Student: How does a binder meet a surface that mixes greasy side chains, charges of both signs and exposed backbone? That is the problem posed by this site, made mostly of strands, on a DUF6916 domain-containing protein from Gammaproteobacteria. The binder is a nanobody.

The target sequence is: MEKYNFETLSTLLGQTLRTRVDDTEVEVEILDVARTATHGDKWDAFALYLKHQNDDVMFNQGIYEFSHPELGTAQLFVSPNSHEELEIIFSRRIQPQSEQ

The starting nanobody is: DVQLVESGGGLVQAGGSLRLSCAASGFDIDDYMMYWGRQAPGKGREWVSGINPYTGRIAYASSVKGRFTISRDNAKNTLYLQMNNLKPEDTALYYCARVDVEDNEVDQYWGQGTQVTVSS

The two are predicted to dock like this:
Amino acid sequence: MEKYNFETLSTLLGQTLRTRVDDTEVEVEILDVARTATHGDKWDAFALYLKHQNDDVMFNQGIYEFSHPELGTAQLFVSPNSHEELEIIFSRRIQPQSEQ
Amino acid sequence: DVQLVESGGGLVQAGGSLRLSCAASGFDIDDYMMYWGRQAPGKGREWVSGINPYTGRIAYASSVKGRFTISRDNAKNTLYLQMNNLKPEDTALYYCARVDVEDNEVDQYWGQGTQVTVSS
């Protein structure tokens, strides 16, 4: 889960993640990683865009388990943009560090 | 408290139109991912349309694309679903939802839903 971050995912564009939809294994391509409007001093925020071309599979909005040899396994909330393109929002609170 | 109240459902003949409303309270609707879903009798929940303020994207399920339009009125804090050219297979309980995603945790808030029944 920690490895699903902006910097690491940006190095893996074009690679595939594995997931499962209704007992069917599906490979999805890492299409793009982009900062979102909420990214800033308080939030480490980005969107992950995935693409698949399996006509037999329909993603719904919801949680799916993804895996990758380098990233490991994570449960991520998927929002479809179209039949083929998926969007996953990451928003992680940046913890202030103080020596006070 | 976060509340979502759907309205505008009813009985309509095939080919007709309805406009659903989702009145939100306790938060500003333009700050969160929001969507319309539906559940037909004997079926699981189906995502219908969503709006994502973080990316500016609006998306539709293929079954409703071209017939349904999601929109919002920030002054009324209300999400809408305009449904045109309705078909019997659109019959379902329609609900709106807010999605919070933080630190890989997902919280969802749903309304009670409004029934849409399309007669042939």

Tutor: It has to cover nonpolar groups while giving partners to the polar ones it shields from water. All structures and binding outcomes here are computational estimates, and none has been measured. Numbering runs sequentially along each chain, without an antibody scheme, and each design is compared with the baseline, the best one so far.

Student: Would mutating the binder's tyrosine 35 to arginine be a gain or a loss for binding?

Tutor: A predicted loss. Tyr35, in CDR1, rests against the target's Gln61, and with arginine the binder cannot be placed reliably. A charge may be hard to accommodate where the aromatic ring sits.

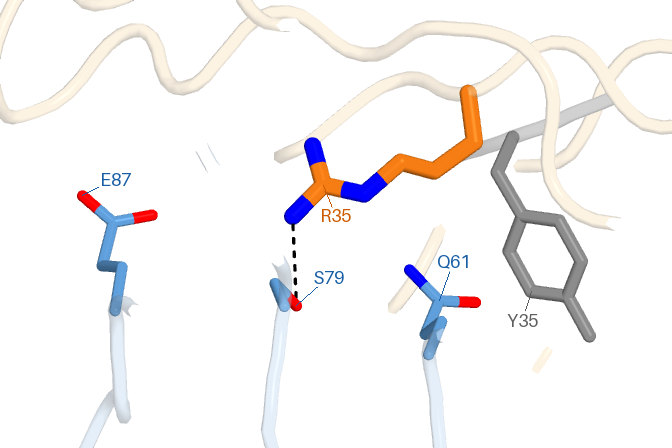
Tyrosine 35 to arginine is shown near the target's Gln61, Ser79 and Glu87, with the old side chain gray, the new one orange and target residues blue. In every panel, a dashed line is a polar contact in that particular model; the text follows the consensus of the predictions, so the two can differ.

Student: What is the expected effect of asparagine 104 to glycine?

Tutor: It is expected to diminish binding. Asn104, in CDR3, touches the target's Met1 and hydrogen-bonds to its Arg92. The mutant's pose is uncertain, but glycine has no side chain to do either job.

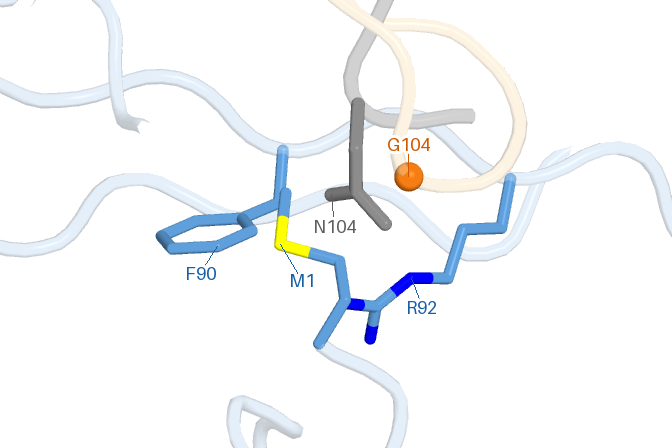
Asparagine 104 to glycine is shown beside the target's Met1, Phe90 and Arg92.

Student: Does methionine 33 to tyrosine improve binding, or is it a liability?

Tutor: It is predicted to be a major liability. Met33, in CDR1, lies against the target's Ile89, and no dependable complex emerges with tyrosine. A flexible, nonpolar chain probably fits where a broad, rigid ring cannot.

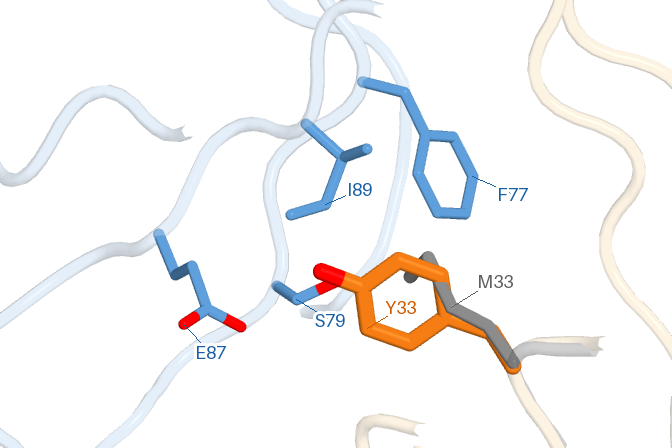
Methionine 33 to tyrosine is overlaid on the earlier pose, near the target's Phe77, Glu87 and Ile89.

Student: Could arginine 57 to lysine, together with aspartate 103 to glutamine, boost binding?

Tutor: No, the pair sharply reduces predicted binding. Arg57, in CDR2, forms salt bridges with the target's Glu85 and Glu87 and touches its Tyr49 and Asn81. Asp103, in CDR3, pairs backbone to backbone with the target's Ser91 and hydrogen-bonds to the backbone of its Arg93. The new pose is unresolved, and this design alone cannot divide the blame.

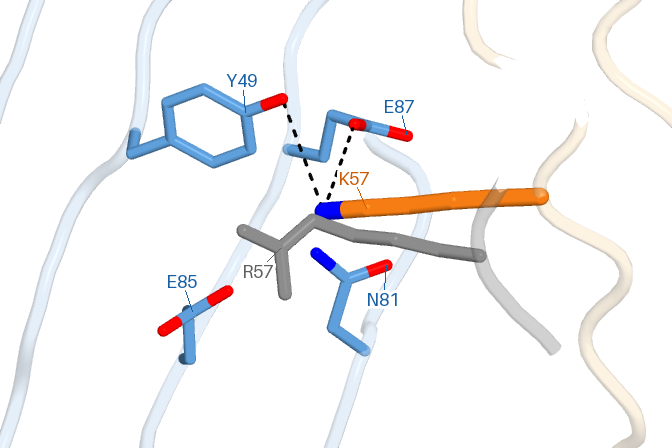
Arginine 57 to lysine is shown among the target's Tyr49, Asn81, Glu85 and Glu87.

Student: Does asparagine 52 to tyrosine make this a weaker binder?

Tutor: Yes, far weaker in the prediction. Asn52, in CDR2, hydrogen-bonds to the target's Glu87. Tyrosine gives no trustworthy pose, plausibly because its ring crowds a spot suited to a short amide.

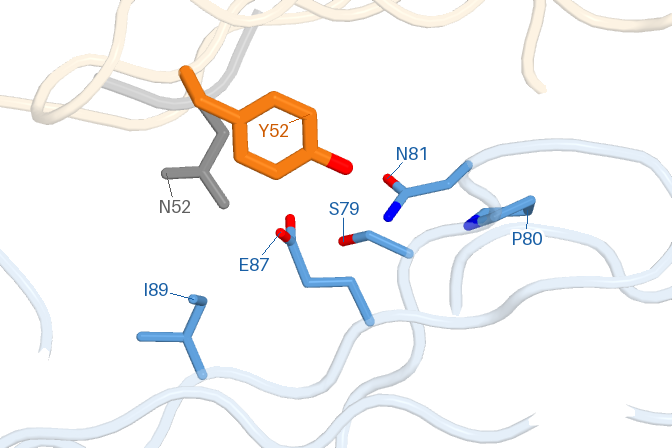
Asparagine 52 to tyrosine is overlaid on the earlier pose, near the target's Ser79, Glu87 and Ile89.

Student: Will the target be bound less tightly after arginine 57 to asparagine?

Tutor: No, about equally tightly as modelled, so the baseline stays. The salt bridges and packing of Arg57 give way to a hydrogen bond with the target's Glu87, and the binder's Trp47 loses its backbone hydrogen bond to the target's Asn60. A neutral donor seems enough at position 57.

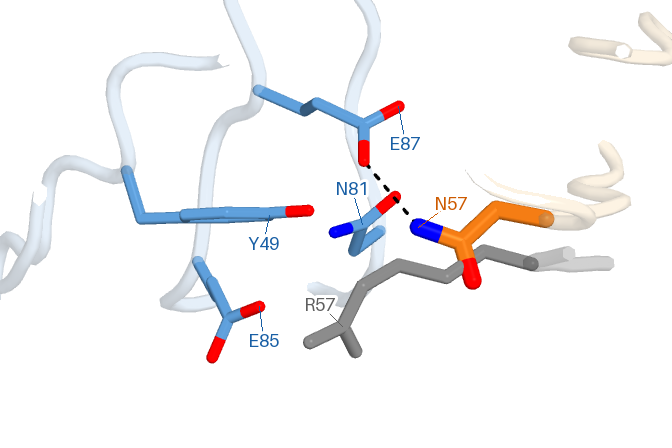
Arginine 57 to asparagine is shown with the target's Tyr49, Asn81, Glu85 and Glu87.

Student: Would tyrosine 35 to tryptophan plus aspartate 103 to asparagine be a gain or a loss?

Tutor: A large predicted loss, with no reliable placement. Tryptophan adds bulk by the target's Gln61, while asparagine removes the charge from the residue that holds the target's backbone at Ser91 and Arg93. Either or both could be responsible.

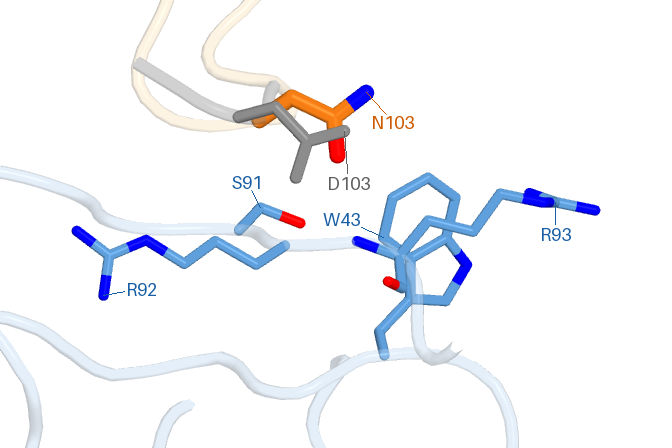
Aspartate 103 to asparagine is overlaid on the earlier pose, beside the target's Trp43, Ser91, Arg92 and Arg93.

Student: What should I expect from arginine 57 to leucine?

Tutor: Binding is expected to fall steeply, and the pose becomes uncertain. Leucine offers the target's Glu85 and Glu87 neither a charge nor a hydrogen bond. Since asparagine is tolerated, the likely requirement is a polar partner for that acidic patch.

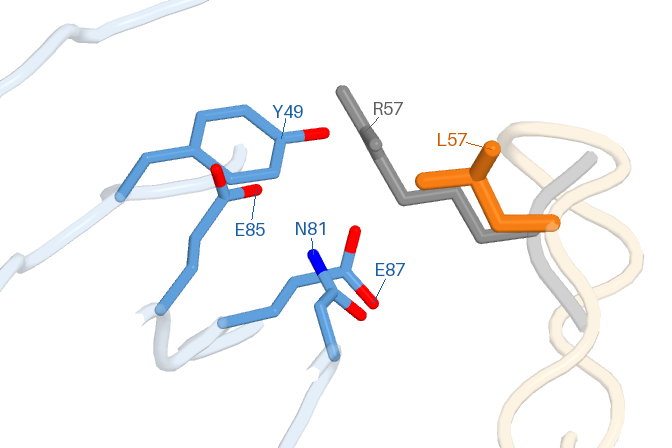
Arginine 57 to leucine is overlaid on the earlier pose, near the target's Tyr49, Glu85 and Glu87.

Student: Is methionine 33 to valine, with threonine 55 to valine, an improvement or a liability?

Tutor: A severe liability, as computed. Valine at 33 has less reach toward the target's Ile89. At 55, in CDR2, it keeps threonine's shape but lacks the hydroxyl for hydrogen bonding to the target's Glu87. No convincing complex results, and the two effects cannot be separated.

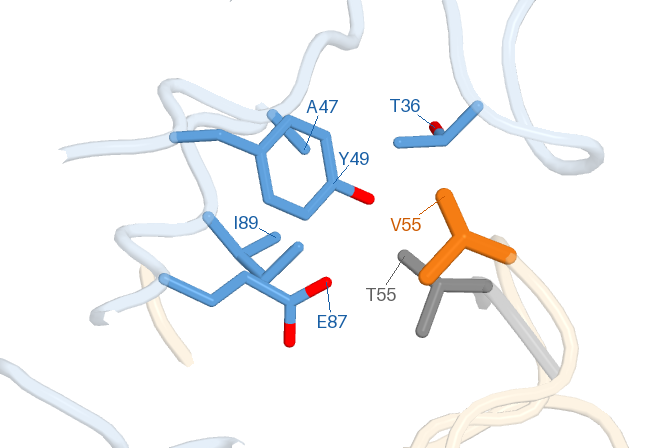
Threonine 55 to valine is shown near the target's Thr36, Tyr49 and Glu87.

Student: Could threonine 55 to histidine strengthen binding?

Tutor: No, it is predicted to weaken it greatly. Thr55 both nestles against the target's Glu87 and hydrogen-bonds to it. Histidine can donate a hydrogen bond too, yet leaves the pose unsettled, which suggests that size and geometry also matter.

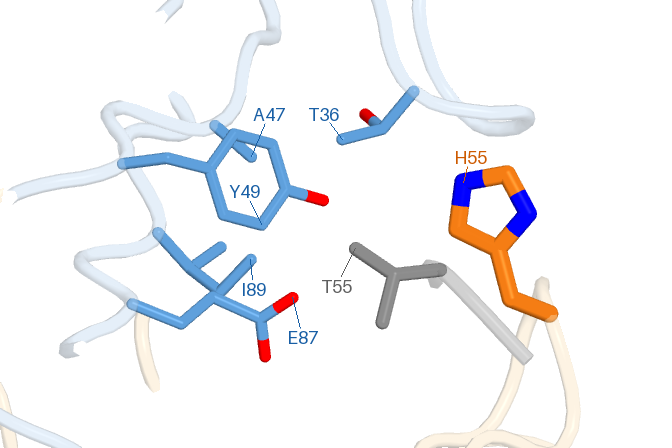
Threonine 55 to histidine is overlaid on the earlier pose, near the target's Tyr49, Glu87 and Ile89.

Student: Does arginine 57 to lysine on its own make a weaker binder?

Tutor: Not weaker, just about equivalent in the prediction, so arginine stays. Lysine keeps the contact with the target's Tyr49 and the salt bridge to its Glu85, but not the links to Asn81 and Glu87. This points to aspartate 103 to glutamine as the likely problem in the earlier pair.

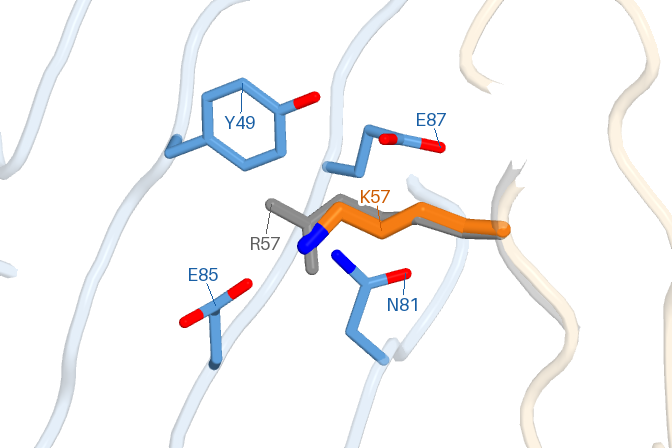
Arginine 57 to lysine is shown beside the target's Tyr49, Asn81, Glu85 and Glu87.

Student: Will the target be held less tightly after asparagine 104 to aspartate?

Tutor: No, far more tightly by prediction, and this design becomes the baseline. Asp104 still touches the target's Met1, and now lies against its Arg92 with a salt bridge in place of the hydrogen bond. Aspartate has nearly the shape of asparagine, so it probably adds charge attraction without disturbing the fit.

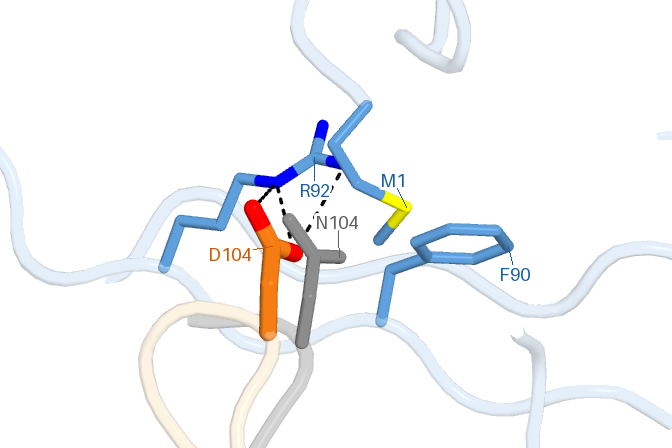
Asparagine 104 to aspartate is shown with the target's Met1, Phe90 and Arg92.

Student: Would aspartate 100 to arginine be a gain or a loss?

Tutor: A predicted gain, and it joins the baseline. Neither residue at this CDR3 position keeps a lasting contact with the target. Elsewhere, the binder's Asp103 gains a salt bridge to the target's Arg93, while its Trp47 loses a hydrogen bond to the target's Gln61 and its Tyr54 loses contact with the target's Thr36 and Thr38. The benefit may be indirect, but these mixed changes do not clearly explain it.

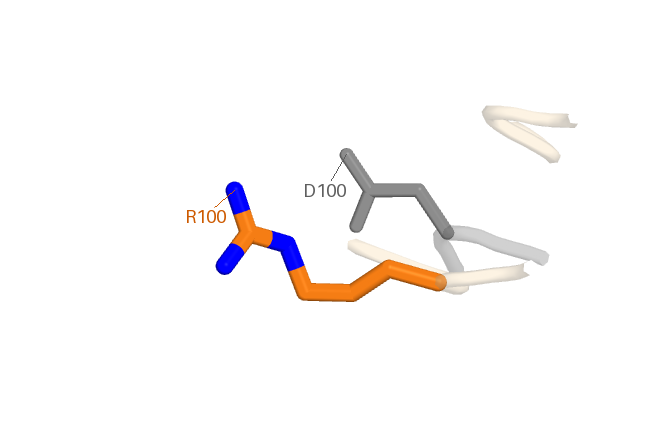
Aspartate 100 to arginine is shown with no target residue close enough to draw.

Student: What is the expected effect of aspartate 104 to glycine?

Tutor: It is expected to diminish binding greatly. The salt bridge to the target's Arg92 disappears, as does the packing against that residue and Met1, and glycine makes no stable contact in return. That supports the idea that the acidic side chain is an anchor.

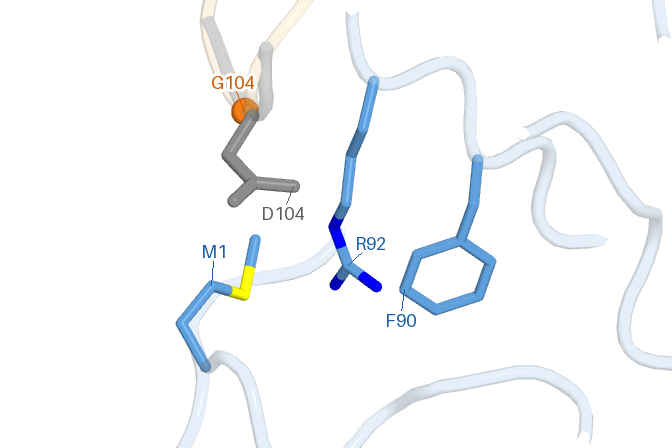
Aspartate 104 to glycine is shown near the target's Met1, Phe90 and Arg92.

Student: Does tyrosine 35 to glycine, with glutamate 102 to arginine, help or hurt?

Tutor: It improves predicted binding, and both mutations enter the baseline. Gly35 gives up the contact with the target's Gln61, while Arg102, in CDR3, leans on the target's Trp43 as glutamate does. Arginine often sits well against an aromatic ring, but neither mutation appears alone, so neither can take the credit.

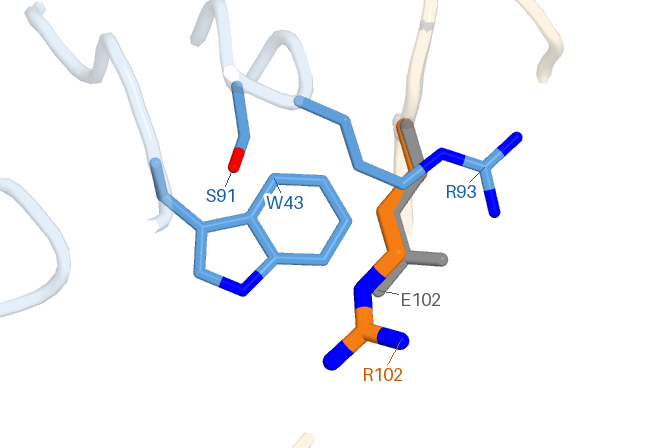
Glutamate 102 to arginine is shown beside the target's Trp43, Ser91 and Arg93.

Student: Could valine 99 to isoleucine plus aspartate 103 to leucine boost binding?

Tutor: No, computed binding drops sharply, and the binder has no clear placement. Val99, in CDR3, touches the target's Phe77, where isoleucine might be cramped. Leucine at 103 might upset the hydrogen bonds to the target's Ser91 and Arg93. Their separate shares are unknown.

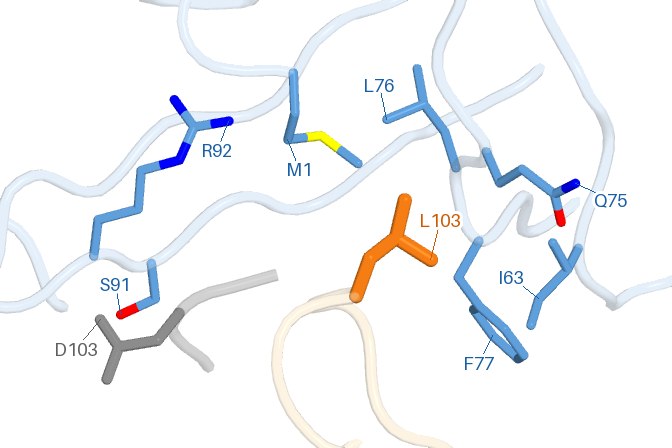
Aspartate 103 to leucine is overlaid on the earlier pose, with target residues including Phe77, Ser91 and Arg92.

Student: On this baseline, does arginine 57 to asparagine make a weaker binder?

Tutor: Not weaker, roughly equivalent as modelled, and arginine remains. Asn57 hydrogen-bonds to the target's Tyr49 and Glu87, which apparently compensates for the lost salt bridges to Glu85 and Glu87.

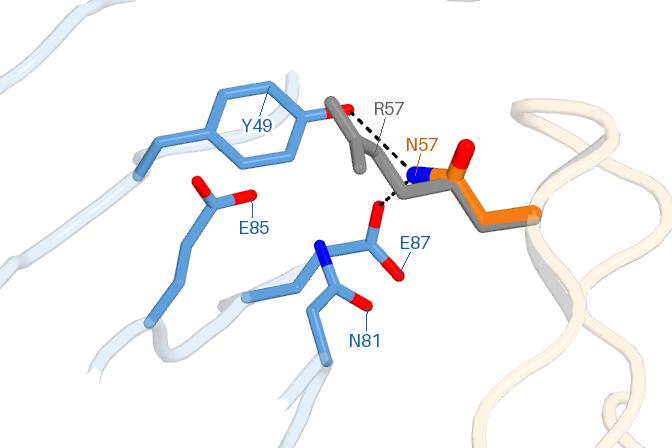
Arginine 57 to asparagine is shown among the target's Tyr49, Asn81, Glu85 and Glu87.

Student: Will the target be bound less tightly after threonine 55 to arginine?

Tutor: Yes, much less tightly, the prediction says. Thr55 hydrogen-bonds to the target's Glu87, and although arginine could pair with that acid, no credible pose results. Alongside histidine, this suggests too little room for a large side chain.

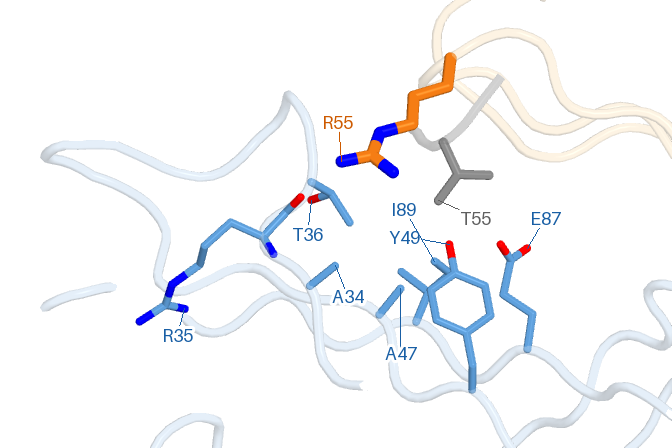
Threonine 55 to arginine is overlaid on the earlier pose, near the target's Thr36, Tyr49 and Glu87.

Student: Would asparagine 52 to histidine be a gain or a loss?

Tutor: A large predicted loss. In this baseline Asn52 hydrogen-bonds to the target's Glu87 and touches its Ile89. Histidine, like tyrosine, leaves the complex in doubt, so a ring probably cannot reproduce the amide's fit.

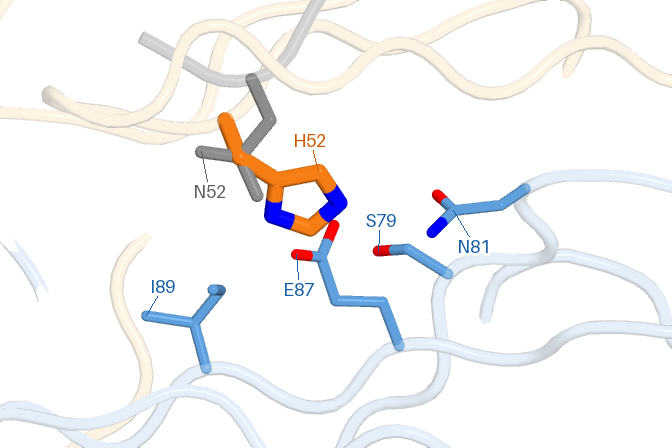
Asparagine 52 to histidine is shown near the target's Ser79, Asn81, Glu87 and Ile89.

Student: Which design ranks highest overall?

Tutor: The one combining tyrosine 35 to glycine, aspartate 100 to arginine, glutamate 102 to arginine and asparagine 104 to aspartate. It is predicted to bind far better than the start, with a confidently modelled interface.

Its sequence is: DVQLVESGGGLVQAGGSLRLSCAASGFDIDDYMMGWGRQAPGKGREWVSGINPYTGRIAYASSVKGRFTISRDNAKNTLYLQMNNLKPEDTALYYCARVRVRDDEVDQYWGQGTQVTVSS

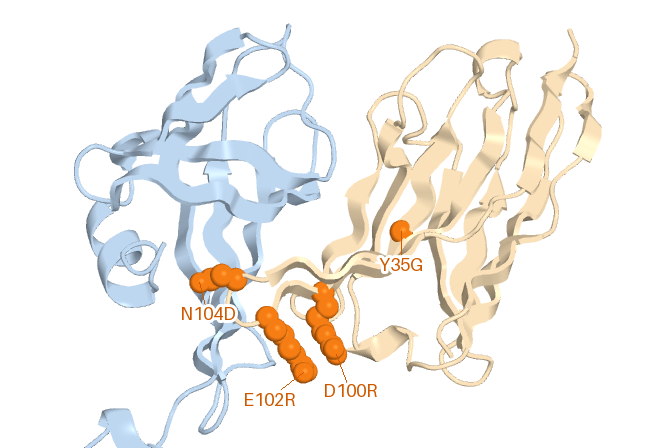
The whole final complex is shown with the target pale blue, the binder pale orange and the side chains that differ from the start as orange spheres.

Student: So what does this target want from a binder?

Tutor: In CDR3, the predictions favor aspartate at 104, facing the target's Arg92, which is the largest gain from a single mutation. They also favor keeping Asp103 against the target's backbone at Ser91 and Arg93, although every design replacing it carries another mutation. Arg100 helps without a steady contact, and Gly35 and Arg102 are supported only as a pair.

In CDR2, they favor compact hydrogen-bond donors, Asn52 and Thr55, around the target's Glu87. Position 57 is more forgiving, accepting arginine, lysine or asparagine.

Nonpolar packing completes the modelled interface. The binder's Met33, Val99, Val101 and Val106 gather around the target's Phe77, its Tyr54 meets the target's Ile89, and its framework Trp47 rests on the target's Gln61 and Pro80, though most of these positions are never varied here. The predictions argue against rings at 52, large side chains at 55, leucine at 57, tyrosine at 33, arginine at 35 and glycine at 104.